# A nanobody interface on a colicin immunity protein

The nanobody studied here covers a largely helical face of a colicin immunity protein from Pseudomonadota. Aromatic and sulfur-containing side chains lie across the middle of this face, with charged residues and a loop around them.

Target sequence: MSVQLILFAKSYVSGRISADIFSEAYMELWKIERDNCFLNKDGKILSESLFSIFCLADMYNGEDDKEDYEFDADLLLRKVGEIISNSGF

Starting nanobody: DVQLVESGGGLVQPGGSLRLSCAASGFTRSIHSSGWFRQAPGKEREFIGGISIKRKKIYYAVSVKGRFTISRDNSKNTLYLQMNSLRPEDTAVYYCAAMATSEDDVDQVSFYWGQGTLVTVSS

This is the structural model for those sequences.
Amino acid sequence: MSVQLILFAKSYVSGRISADIFSEAYMELWKIERDNCFLNKDGKILSESLFSIFCLADMYNGEDDKEDYEFDADLLLRKVGEIISNSGF
Amino acid sequence: DVQLVESGGGLVQPGGSLRLSCAASGFTRSIHSSGWFRQAPGKEREFIGGISIKRKKIYYAVSVKGRFTISRDNSKNTLYLQMNSLRPEDTAVYYCAAMATSEDDVDQVSFYWGQGTLVTVSS
């Protein structure tokens, strides 16, 4: 059960972590949860929420070469917050 | 408007191979990250793997790494799952998923899930 992933995302939404740190660290934490087989024990809502956050983090670019279709820090924060709020966690 | 449609499921013997396709149907927005899930009878949903178009990376669950291959044909906007060395434990409904954004407004983010295609691995 991948509770640590959703708790990490909640820490980000509450402003404790920057978008740069979150987007990089979420992907590494996700790989650790995958390798320990916790991801395949999640319910539908948690599984979908964690994949949605994965996709959102993948779109974030904090660099000067950011394209218009990519997410800045404000958009990433807002969308992750929406996923967490809708998930009920 | 946008629908993801899985195809290619069916009955296959252990040790066999099967290729699933996931195509966007209807008017499509820009599709970015995408992936595959499965749900076996009586089990929870399992993430199989995903592809990042921007980062050109493919991530696999441990249970399928080395046997399954995810790929994408950008010209057809189609995601594929090649399944080799199939086992009875791979029997499940397979779902694709994707995130898309509007070209006019990146704030318009949508997540899409297909209806699923059944794969049965049985002797």

The covered surface centres on a target helix bearing F51, S52, C55, L56, D58 and M59. Around it lie W30, the loop residues D68 to F71, and a helix carrying R78, K79 and I83. Both chains are numbered sequentially, without an antibody scheme. All structures and binding outcomes are computed, and none has been checked by experiment. Each step starts from the best design so far.

## CDR1 and CDR3 along the central helix

The first step, H32M in CDR1, leaves computed binding about the same and is not kept. Methionine rests against target M59 and Y69, as histidine does. Elsewhere, binder S33 loses a hydrogen bond to target D58 while binder K54 gains one to that residue's backbone, so the differences may cancel.

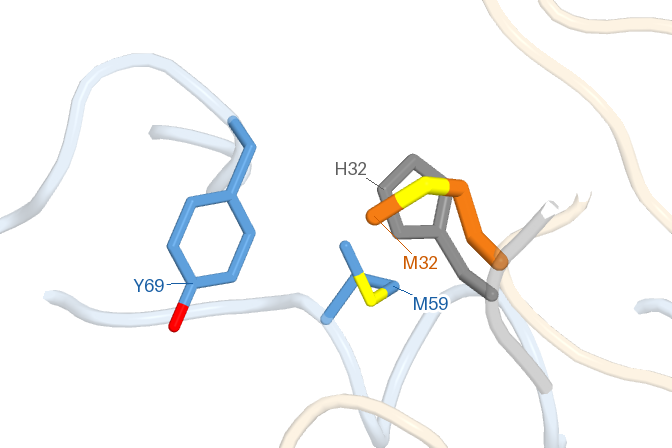
H32M beside target M59 and Y69, with the old side chain gray, the new one orange and target residues blue. Dashes in these pictures mark polar contacts in a single prediction; the text follows the consensus of the predictions, so the two can differ.

G35L/M99F/D107K/F111W ranks far worse and is discarded. Beforehand, binder M99 and F111 cover the central helix around target L56, and binder D107 forms a salt bridge with target R78. The variant cannot be placed reliably on the target. Crowding by larger side chains and repulsion between lysine and arginine are plausible causes, but neither is isolated.

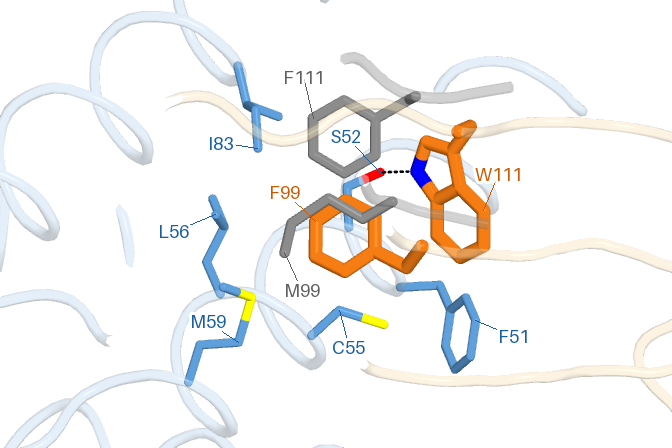
M99F and F111W with target F51, S52, C55, L56, M59 and I83.

With V109A in CDR3, computed binding goes up, and the change is carried forward. Valine lies against target F71 and K79, whereas alanine keeps the F71 contact and makes a backbone hydrogen bond to K79. The smaller side chain may let the main chain approach in this setting, although binder F111 loses contact with target L56 and I83.

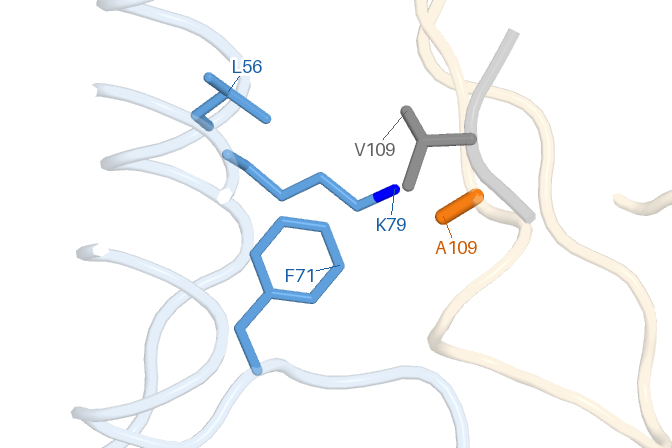
V109A with target L56, F71 and K79.

## The surface around target D58 and the adjoining loop

S52N/I58T/S102F/V106P is a better predicted binder and becomes the best design so far. Binder S52 already hydrogen-bonds to target D58, but asparagine reaches both its side chain and its backbone. Binder P106 retains valine's contacts with target Y69, F71 and L75 and adds E70, perhaps also stiffening CDR3. Binder positions 58 and 102 have no lasting contact before or after. S52N and V106P are thus the likelier contributors, though the step cannot separate the four changes.

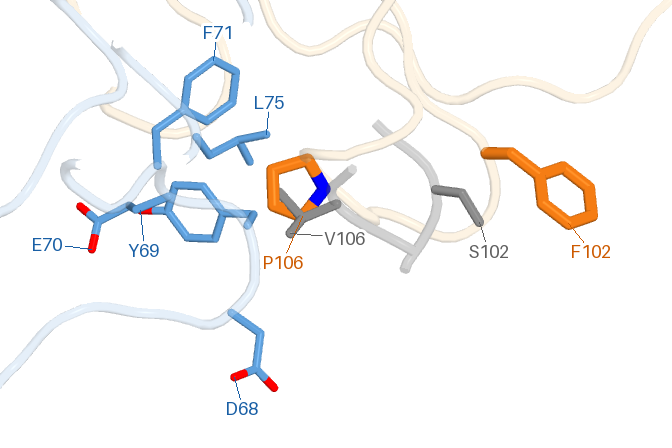
V106P and S102F, shown with target D68, Y69, E70, F71 and L75.

Computed binding goes down with K57F/Y59F/A97S/D107G, which is not retained. The salt bridges from binder K57 to target D58 and from binder D107 to target R78 disappear, as does the hydrogen bond from binder Y59 to target D58. The phenylalanines still touch the target, and binder residue 97 remains marginal. The combined loss of polar partners probably outweighs the new nonpolar contact.

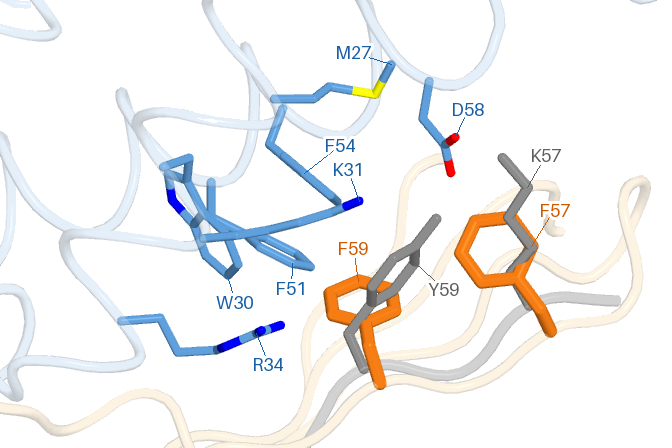
Y59F and K57F among target residues including W30, F51, F54 and D58.

## The hydrophobic patch around target C55 and L56

S30T/H32I/D104Y/F111L ranks far worse and is dropped. In the best design so far, binder F111 spans target S52, C55, L56 and I83, while leucine reaches only target F51 and S52. On the binder, I32 still meets target M59, Y104 settles against target Y69, and T30 stays out of contact. Losing the aromatic ring is a likely cause, though the other changes may contribute.

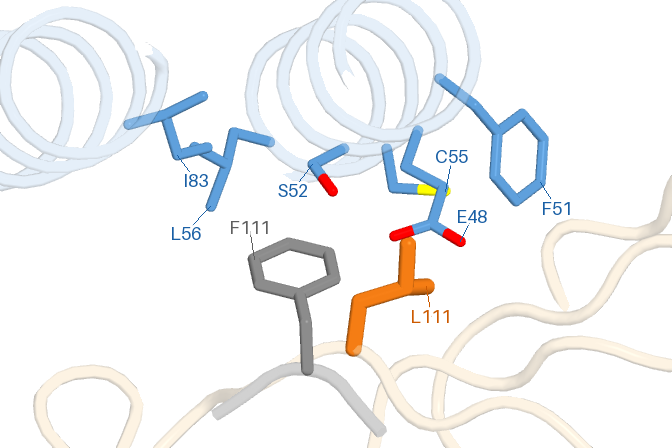
F111L with target E48, F51, S52, C55, L56 and I83.

The next step, G35I/R55F/K57H/F111T, gives a poorer predicted binder and is set aside. Binder R55 hydrogen-bonds to the backbone of target D58 and Y60 and pairs with E70, and phenylalanine does none of this. Binder H57 lacks lysine's salt bridge, and T111 no longer reaches target C55, L56 or I83. The pose shifts, and contacts from binder I35 to target W30 and F51 apparently cannot compensate.

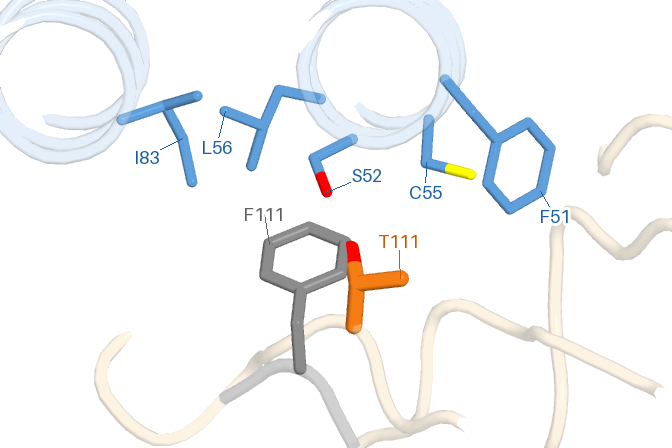
F111T with target F51, S52, C55, L56 and I83.

With M99F/Q108G/A109V/F111L, computed binding goes down sharply, so the changes are not adopted. Binder F99 adds target S52, C55 and L56 to methionine's contact with F71, while binder L111 withdraws to target F51. Binder residue 109 loses its hydrogen bond to target K79, and residue 108 its faint contact there. In this combination, a ring at binder position 99 does not seem to substitute for one at 111.

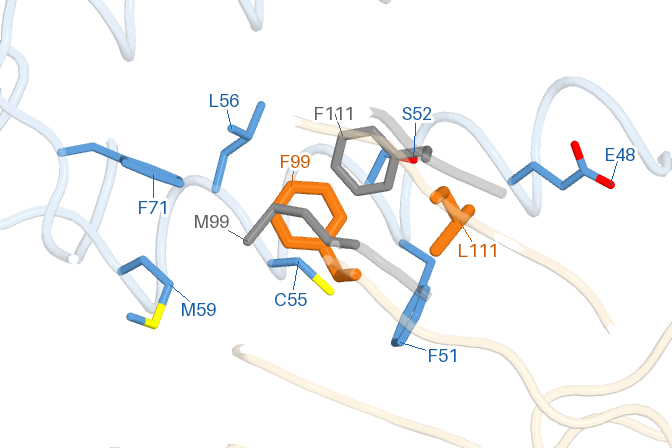
M99F and F111L among target residues including F51, S52, C55, L56 and F71.

## CDR1 and CDR2 at the end of the central helix

S33I ranks worse and is rejected. Serine touches target C55, and isoleucine extends to D58 and M59 as well. Meanwhile, binder N52 loses its bond to the target D58 backbone, and binder R55 leaves target M59. The branched nonpolar side chain may crowd the polar surroundings of the aspartate, despite touching more of the target.

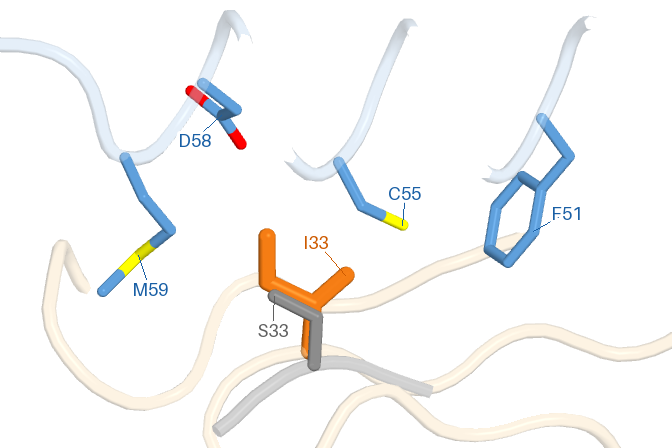
S33I with target F51, C55, D58 and M59.

K57T leaves the ranking essentially unchanged, and lysine stays. Threonine only grazes target D58, so the salt bridge appears dispensable by itself. The bond from binder N52 to the target backbone and the contact between binder R55 and target M59 also vanish, which cautions against blaming those two losses for other outcomes.

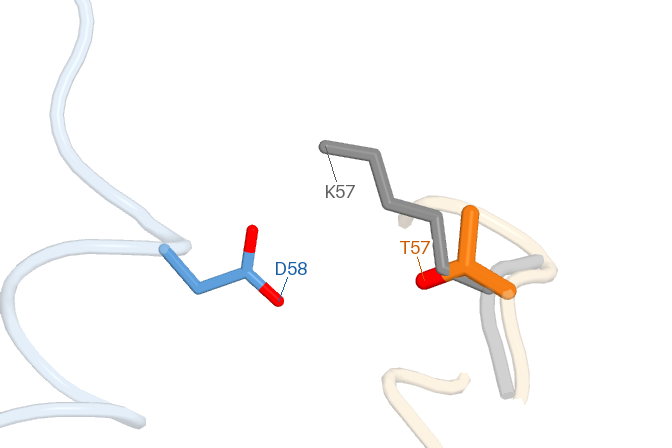
K57T beside target D58.

Computed binding goes down with R55G, so arginine is retained. Glycine gives up the hydrogen bonds to the backbone of target D58 and Y60, the contact with M59 and the salt bridge with E70. Neighbouring binder N52 and K54 also lose contacts. This single change suggests that arginine's length and charge help secure CDR2 against the acidic loop.

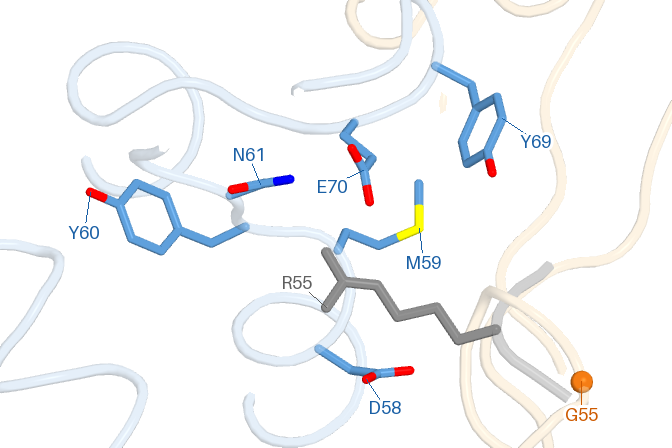
R55G with target D58, M59, Y60, N61, Y69 and E70.

R29F is a far poorer predicted binder and is not kept. Neither side chain makes a lasting contact with the target. Elsewhere, CDR2 loses some contact with target D58 and M59, while CDR1 and CDR3 gain a little. These shifts do not explain so large a decline.

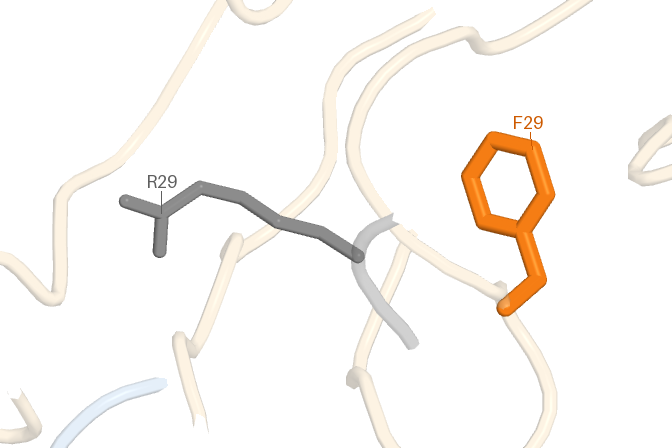
R29F, with the old binder laid onto the new pose and no target residue near enough to draw.

N52R ranks far worse, and asparagine remains. Arginine forms a salt bridge with target D58 in place of asparagine's hydrogen bonds, and binder R55 loses its own bond to the backbone of that aspartate. A long cation may fit poorly among binder K54, R55 and K57, even though its charge complements the target.

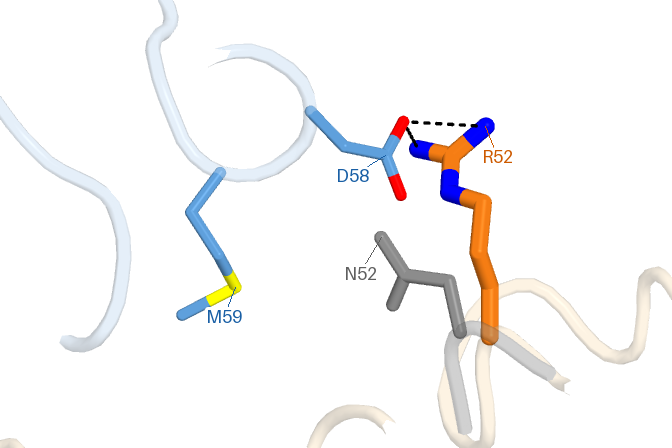
N52R with target D58 and M59.

## CDR3 and CDR1 near target F71 and M59

S34M/M99Y/Q108W/A109Q sends computed binding far down and is discarded. Binder Y99 trades target F71 for target S52, C55 and L56, while binder M34, W108 and Q109 find no stable partner. The pose shifts, breaking the salt bridge from binder R45 to target E48 and bringing binder K57 near the like charge of target K31. The added bulk may collectively displace the nanobody.

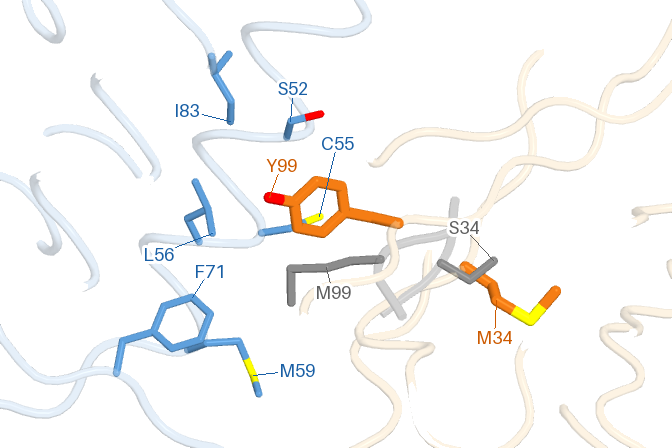
M99Y and S34M, shown with target S52, C55, L56, M59, F71 and I83.

The reversion A109V ranks about level with the best design so far, which keeps its alanine. Valine contacts target F71 and K79, while the backbone hydrogen bonds from binder residues 107 and 109 to K79 are lost. Nonpolar contact may offset that loss here, so alanine's earlier advantage seems to depend on the surrounding sequence.

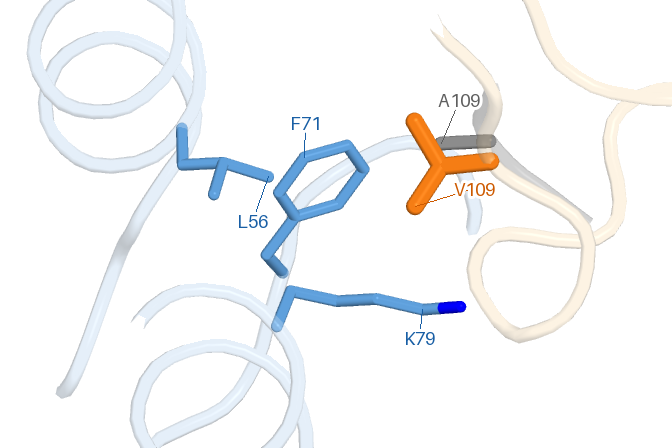
A109V with target L56, F71 and K79.

H32L ranks better and is adopted. Histidine sits against target M59, whereas leucine only brushes it, and binder K54 also loses contact with that methionine. The contacts do not explain the gain. Since methionine at binder position 32 makes little difference in the starting design, a general preference for nonpolar residues cannot be assumed.

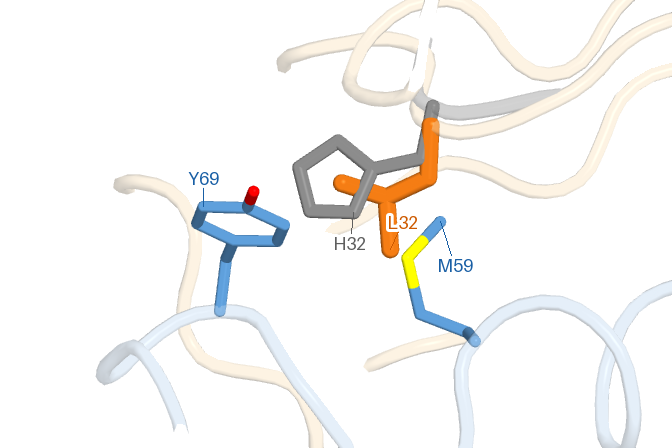
H32L beside target M59 and Y69.

## The interface as a whole

The best design overall carries H32L/S52N/I58T/S102F/V106P/V109A. It is a far better predicted binder than the starting nanobody, and its interface is modelled with confidence.

Final sequence: DVQLVESGGGLVQPGGSLRLSCAASGFTRSILSSGWFRQAPGKEREFIGGINIKRKKTYYAVSVKGRFTISRDNSKNTLYLQMNSLRPEDTAVYYCAAMATFEDDPDQASFYWGQGTLVTVSS

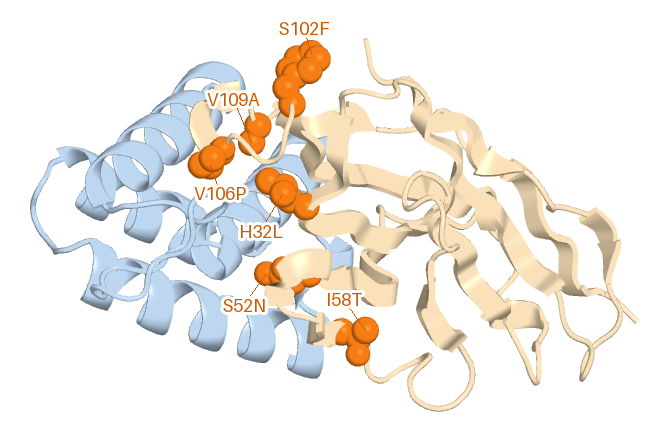
The final complex, with the target pale blue, the binder pale orange and side chains that differ from the start as orange spheres.

Around target D58, the predictions favor hydrogen-bond donors of suitable length. Binder N52 and Y59 engage the aspartate, while binder R55 reaches the nearby target backbone and E70. The charge at binder position 57 seems less important.

Over the nonpolar surface, they favor phenylalanine at binder position 111 against target C55, L56 and I83, and flexible methionine at 99 against target C55, M59 and F71. Binder P106 lies along the target loop, and binder D107 pairs with target R78. Support for these four positions comes only from combined changes. The framework, unchanged at these sites, supplies F37 and F47 against target F51, and R45 against target E48.

The predictions also favor leucine at binder position 32 and arginine at 29, for reasons the contacts leave open, and accept alanine or valine at 109. They argue against isoleucine at binder position 33, arginine at 52 and removal of the arginine at 55, and against combinations that replace F111, put an aromatic ring at 99 or strip several polar contacts at once.